User: What surface of the target does this minibinder cover?

Advisor: It lies across the strands of an archaeal DUF2283 domain-containing protein, on a largely hydrophobic patch with charged residues around its rim, and reaches a neighbouring helix. Structures and binding outcomes here are all predictions, with nothing measured.

User: The target sequence is MENKNFSYDSYSDSLIIINRQENEIVRKNFEVGDIIFSLTGKGKIVGIEIREFSSFLESCNLDSKIAETLSSVEFIINVKKEAIFSVLKIGFLQGNVEVTKNIPLVMPLINQ

The starting binder, 93 residues long, is SWIARIEAIIEEIEALIETIEDPELIAILERLLDVAENLLIVVEAGYEGNPPNEPGGGPIFSKFNKQGIEKVIKMLENKIAQVLEEDKELKNQ

Predicted starting complex, target first:
Amino acid sequence: MENKNFSYDSYSDSLIIINRQENEIVRKNFEVGDIIFSLTGKGKIVGIEIREFSSFLESCNLDSKIAETLSSVEFIINVKKEAIFSVLKIGFLQGNVEVTKNIPLVMPLINQ
Amino acid sequence: SWIARIEAIIEEIEALIETIEDPELIAILERLLDVAENLLIVVEAGYEGNPPNEPGGGPIFSKFNKQGIEKVIKMLENKIAQVLEEDKELKNQ
């Protein structure tokens, strides 16, 4: 059985995405809106939690039940001083066909 | 559309880099260009995963992402305006 880099917990409605090597240690978390980033001591993002994931999907005009049928999750991230630029790629089964959706996430870091 | 707005911002920054002489202002513009190009990549990804020519298709953007995109666009527009004002002052206007 293939190990997954993500898990969705319907009780908490949280999607957790791990992009951590075995030798990497989470030292700190920080939160932008409903997204929590897990960082190493060097500031590398190695984990992401999206809270209220069903509401997040609905805000994208997607069926919230997709959260329960996820087959793949990829999170591509590019951190700049002004914003975090990222794409959440989700795969889910619709019948026997895998459907993929790309969800851009732009999180401004420009507080006054 | 956001793509058209972001592309217009990129073209404006590239044109300003060609005409502005002050190296500190050019450095600011180059950083703004990098931000705008990264924004374009992410916004384009929203269309790539949900082609507009399919039934129920079209760009996918979260409510929070729409707000984030607009904030970055506005920051770019404001920073460009500040560069233009500073350049004008350097030329004794």

How do they meet?

Advisor: The binder's second and third helices, with the loop between them, cover target F85, V87, P104 and V106, bordered by K80, E82 and K101. Each mutant is compared with the parent, meaning the best design so far.

User: Does I60L do anything to binding at all?

Advisor: Not really, it's predicted to be neutral. In the binder's loop, I60 rests against target C60, L62 and K101. Leucine keeps L62 and K101 but leaves C60, and binder N50 loses its hydrogen bond to K101. A similar hydrophobic side chain seems adequate, and the parent stays.

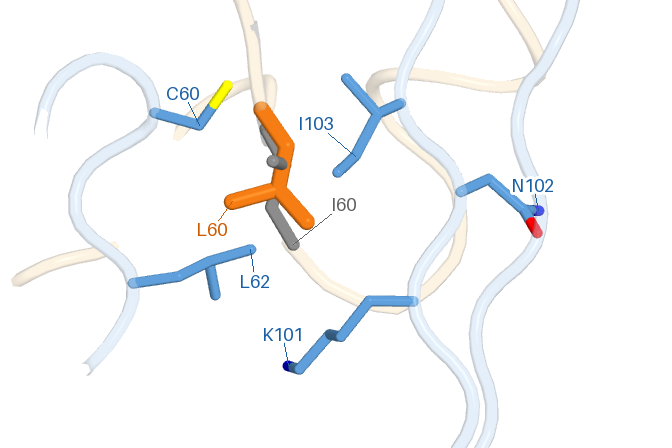
I60L near target C60, L62 and K101, with the old side chain gray, the new one orange and target residues blue. In every panel, a dashed line is a polar contact in that particular model; the text follows the consensus of the predictions, so the two can differ.

User: Where does the K63Y mutant land relative to the parent?

Advisor: On par, as modelled. K63, in the third helix, hydrogen-bonds through its backbone to target S59, which tyrosine only grazes. Binder N50 also switches from target K101 to the backbone of N102. The S59 bonds appear dispensable, and K63 is retained.

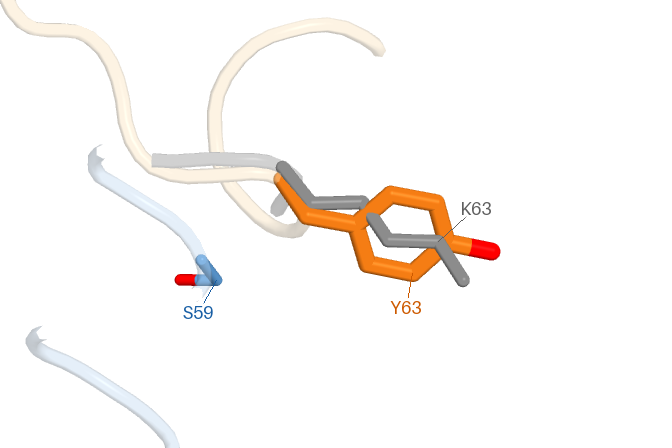
K63Y beside target S59.

User: Is the effect of G46V on affinity positive, negative or null?

Advisor: Negative, in the prediction. G46, in the second helix, just skims target N102 and P104. Valine settles against P104, and binder F64 reaches target V32, but binder V42 loses target V106 and binder A45 loses V87. The added bulk probably props the helix away from the strands.

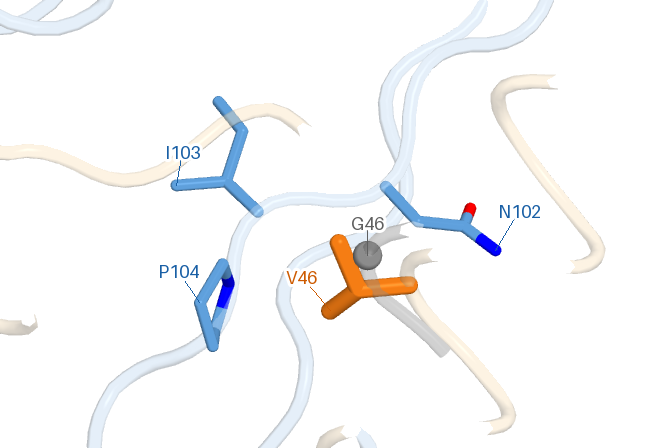
G46V with target N102, I103 and P104.

User: Would you label V42L a gain, a loss or neutral?

Advisor: A large predicted loss. V42, on the same helix, sits against target F85, P104 and V106. Leucine keeps these and adds S86 and V87, while binder V35 comes off target E82. Touching more is not fitting better: this spot seems sized for valine, which stays.

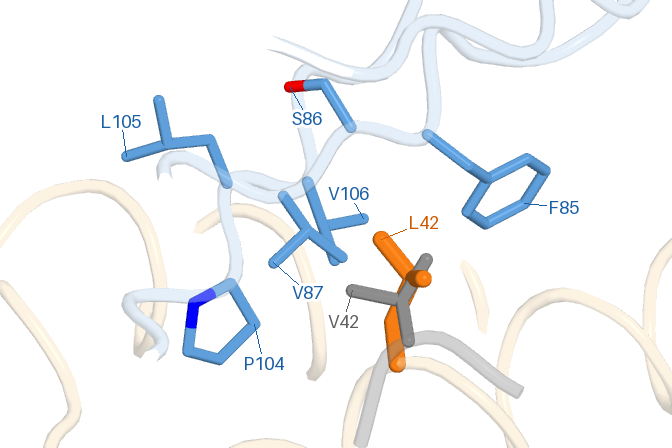
V42L among target F85, S86, V87, P104 and V106.

User: Does L39K change binding?

Advisor: Yes, it's predicted to weaken it greatly. L39 presses from the second helix onto target F85 and V106. With lysine, no reliable bound arrangement emerges, so its contacts can't be described. Burying a charge against those nonpolar side chains is the likely problem.

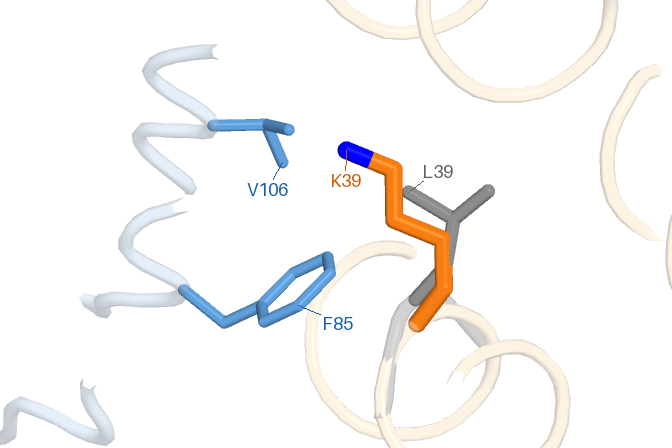
L39K laid onto the parent's pose, with target F85 and V106.

User: How does F64K compare with the parent?

Advisor: It comes out above it in the predictions. F64, in the third helix, hardly reaches the target's D34, whereas lysine forms a salt bridge with it. Binder S62 also shifts from target F56 to S59. A polar side chain plausibly suits this acidic neighbour better than an aromatic ring. This mutant becomes the parent.

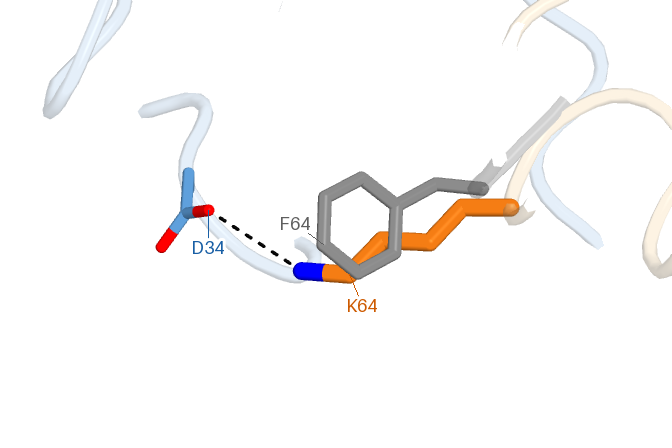
F64K beside target D34.

User: What is the effect of I69Y on affinity?

Advisor: The computed effect is negative. I69, in the third helix, lies against target V106. Tyrosine reaches P104 as well, but binder V35 loses target F85. The larger ring may disturb how the two helices sit together on the patch, so isoleucine stays.

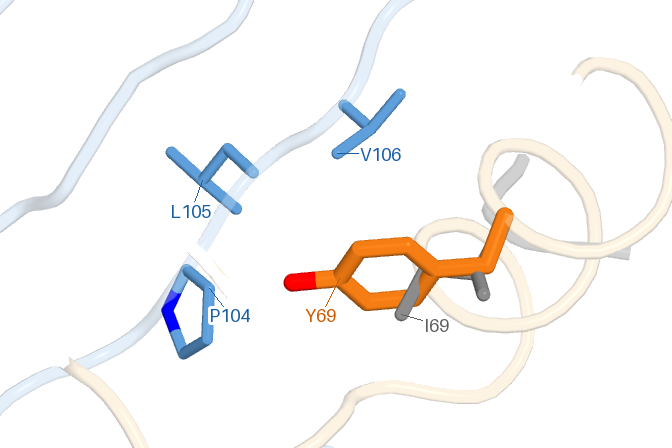
I69Y with target P104, L105 and V106.

User: Is K64Q a gain, a loss or neutral?

Advisor: Neutral, by prediction. Glutamine gives up the salt bridge to target D34 and finds no lasting contact in its place. That suggests the earlier gain owes more to replacing phenylalanine with something polar than to the bridge itself. The parent keeps K64.

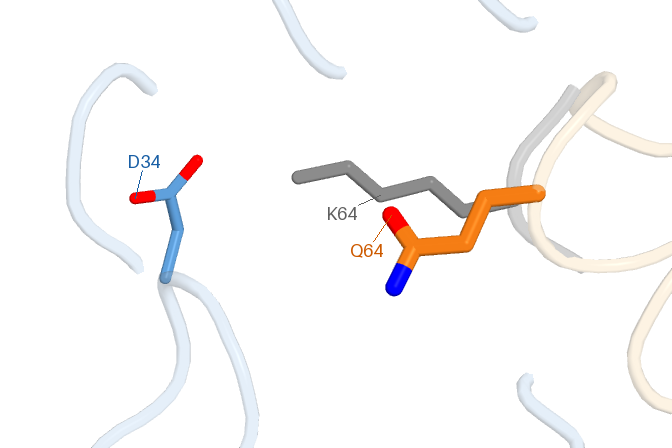
K64Q near target D34.

User: Does V72F make any difference to binding?

Advisor: Yes, modelled binding is much weaker. V72, in the third helix, lightly brushes target A83, F85, V106 and P108. Phenylalanine presses onto E82, A83 and V106, while binder V35, K71 and M75 lose target F85, P108 and E82, respectively. The ring seems to act as a wedge where only a small side chain fits.

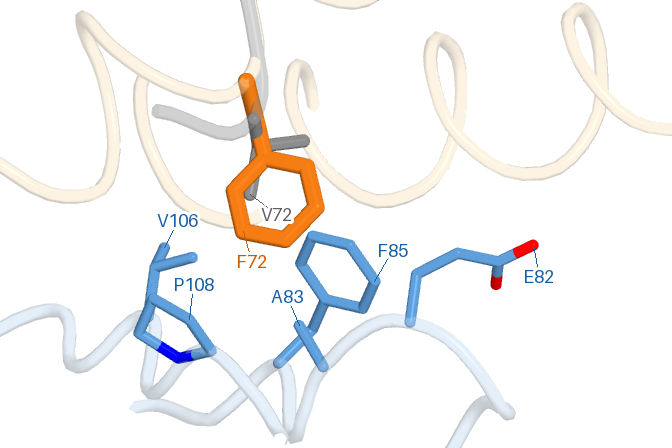
V72F among target E82, A83, F85, V106 and P108.

User: Where does M75A land?

Advisor: Far below the parent, as predicted. M75 extends from the third helix to lie against target E82 and I110. Alanine loses E82 and scarcely reaches I110. Methionine's long, flexible side chain probably supplies packing that a methyl group cannot.

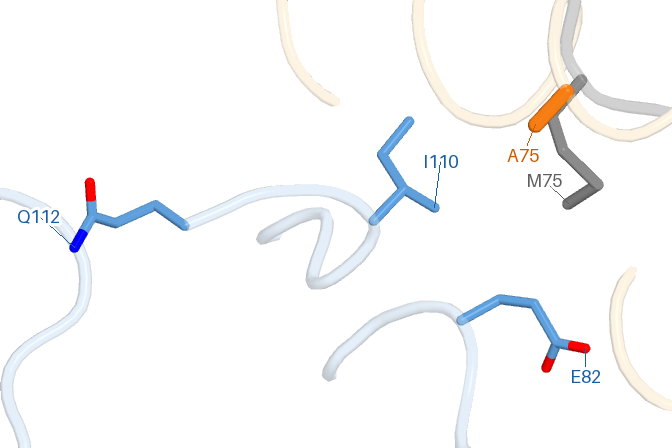
M75A with target E82, I110 and Q112.

User: Is the effect of E48H positive, negative or null?

Advisor: Null, in the model. E48, in the binder's loop, hydrogen-bonds to target N102, and histidine holds no steady contact. Meanwhile binder N50 bonds to the N102 backbone, and the backbone of binder G56 bonds to target K101. The loop may simply compensate, and E48 stays.

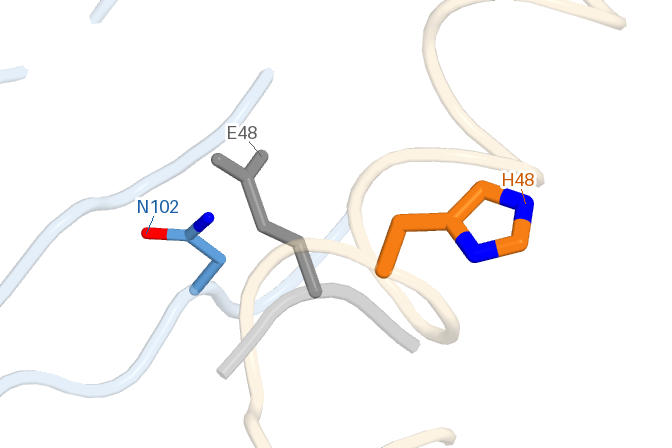
E48H beside target N102.

User: How would you label M75S?

Advisor: A predicted loss. Serine makes no lasting contact where methionine meets target E82 and I110. Both short replacements fall behind, which points to a need for reach, though the contacts don't explain why serine costs less than alanine.

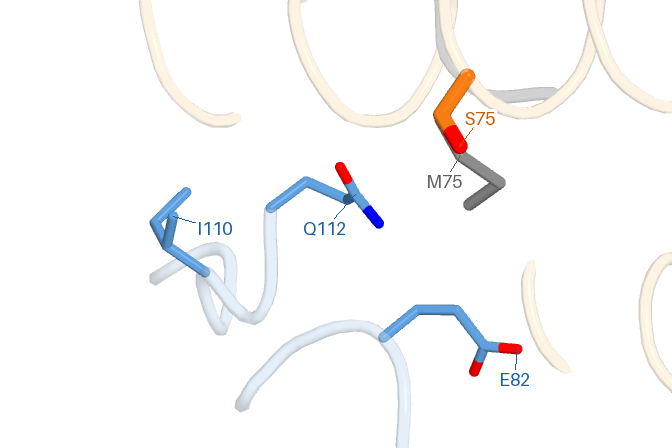
M75S with target E82, I110 and Q112.

User: Does I80L do anything to binding?

Advisor: Not really, it's expected to be neutral. Neither isoleucine nor leucine at this third-helix position keeps in contact with the target, so a conservative substitution has little to alter. The parent is unchanged.

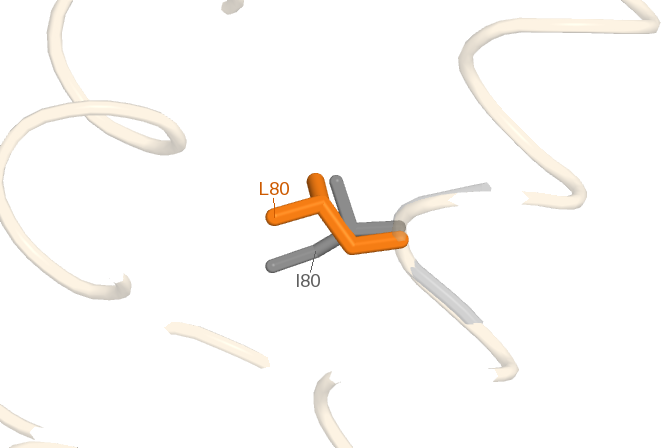
I80L, with no target residue close enough to be drawn.

User: Where does K64R stand against the parent?

Advisor: Level with it, in the prediction. Arginine preserves lysine's salt bridge to target D34, while binder R31 ends up near the like-charged target K81. Either basic side chain seems acceptable at position 64, and lysine remains.

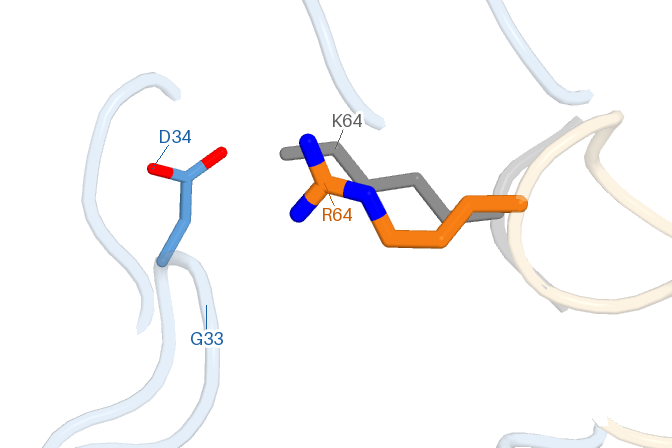
K64R with target G33 and D34.

User: What effect does N65T have on affinity?

Advisor: A positive one, as computed. N65, in the third helix, hydrogen-bonds to the backbone of target P104 and V106 and leans on L105. Threonine keeps the P104 bond and the L105 contact, and trades the V106 bond for packing against that residue. Its hydroxyl and methyl likely suit a strand offering both exposed backbone and nonpolar side chains. The new parent carries K64 and T65.

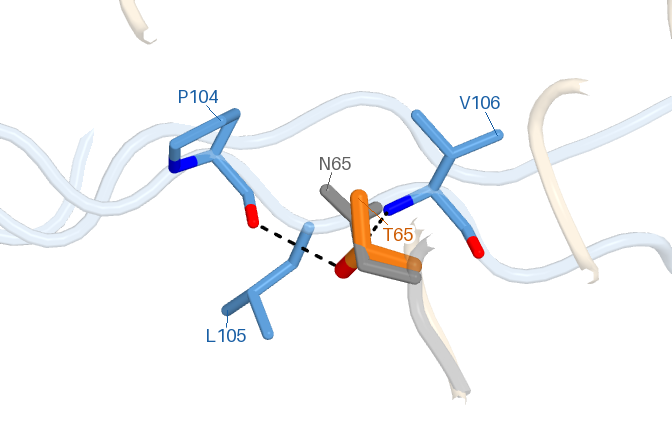
N65T against target P104, L105 and V106.

User: Is D34Y, at the binder's own D34, a gain, a loss or neutral?

Advisor: A loss, according to the prediction. This second-helix aspartate both rests against target K80 and forms a salt bridge with it. Tyrosine keeps the touch but cannot pair with the charge, which probably explains the drop. Aspartate stays.

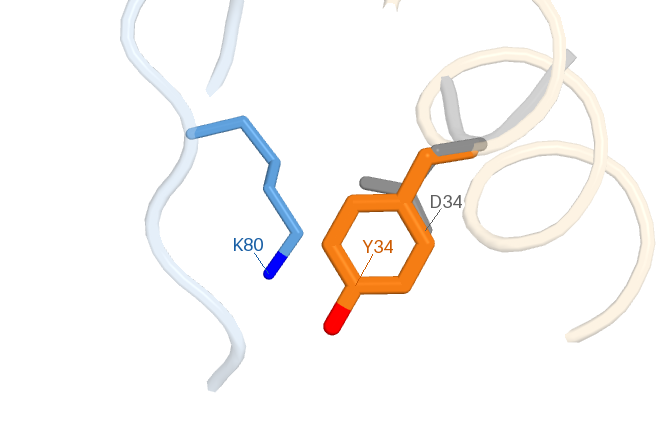
Binder substitution D34Y beside target K80.

User: With T65 in place, does K64R do anything?

Advisor: Not really, it's again predicted to be neutral. This time arginine loses the salt bridge to target D34 and only grazes target V106. As with glutamine, the bridge appears optional, and the parent keeps its lysine.

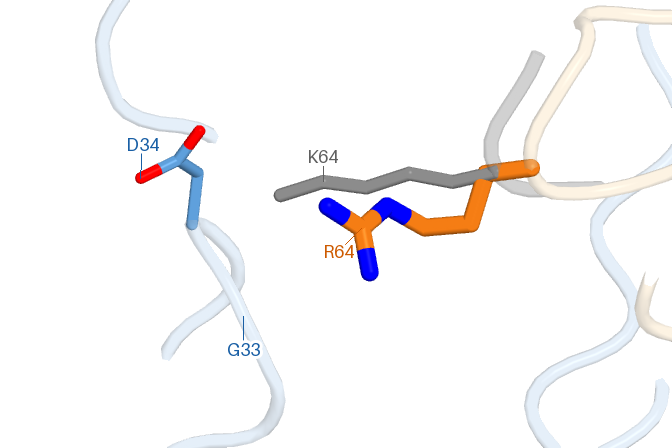
K64R in the T65 parent, with target G33 and D34.

User: Where does N50H land relative to the parent?

Advisor: On par, as modelled. N50, in the loop, hydrogen-bonds to target K101. Histidine instead lies against K101 and N102 and bonds to the N102 backbone. These arrangements seem interchangeable, so the substitution isn't carried forward.

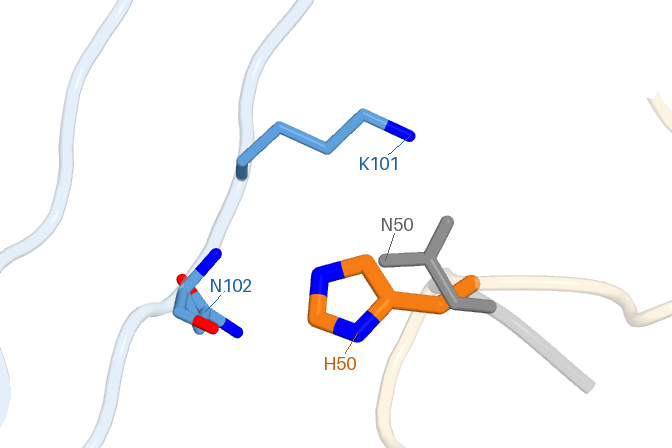
N50H with target K101 and N102.

User: Is the effect of A45Y positive, negative or null?

Advisor: Null, by prediction. A45, in the second helix, touches target V87. Tyrosine keeps that contact and adds N102, whose backbone also gains a hydrogen bond from binder N50. There is apparently room for a ring here, but no clear benefit, so alanine remains.

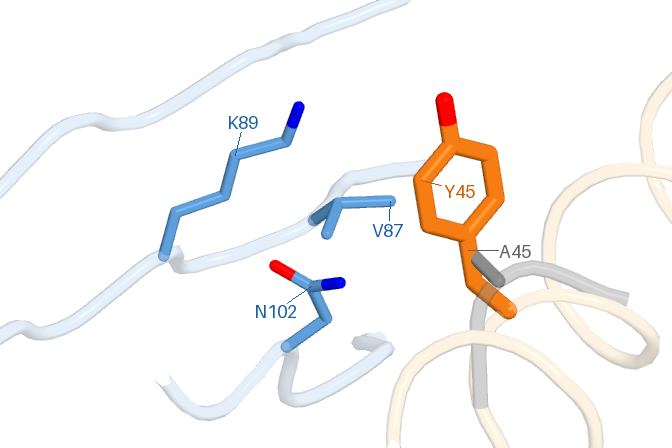
A45Y with target V87, K89 and N102.

User: Which design is best overall?

Advisor: The one carrying F64K and N65T, which is predicted to bind far better than the start, with a confidently modelled interface.

Its sequence is SWIARIEAIIEEIEALIETIEDPELIAILERLLDVAENLLIVVEAGYEGNPPNEPGGGPIFSKKTKQGIEKVIKMLENKIAQVLEEDKELKNQ

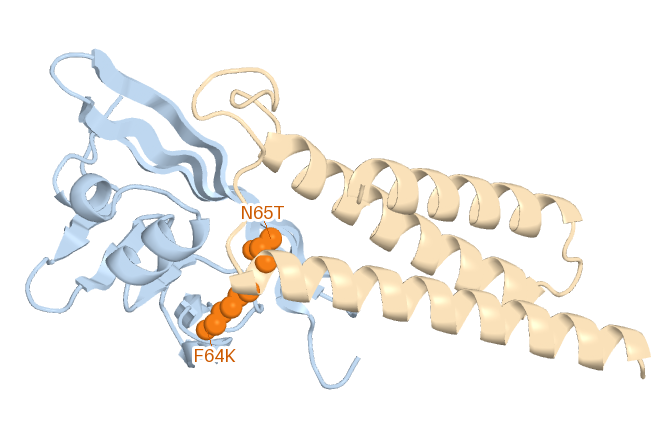
The whole final complex, with the target pale blue, the binder pale orange and side chains that differ from the start as orange spheres.

User: So what does this target want from a binder?

Advisor: The predictions favor closely fitted hydrophobic side chains over target F85, P104 and V106, supplied by binder L39, V42, I69 and V72. They also favor glycine at binder position 46 and a long methionine at 75 to reach target E82 and I110.

Around that core, they favor threonine at binder position 65 to combine a backbone hydrogen bond with packing, aspartate at 34 to pair with target K80, and a polar residue at 64, where lysine, arginine and glutamine do about equally well. Binder positions 45, 48, 50, 60, 63 and 80 tolerate the substitutions tried.

The changes to avoid, on these predictions, are a charge at binder position 39, extra bulk at 42, 46, 69 or 72, a short side chain at 75, and loss of the acid at 34. New contacts from a larger side chain tend not to pay when its neighbours lose theirs.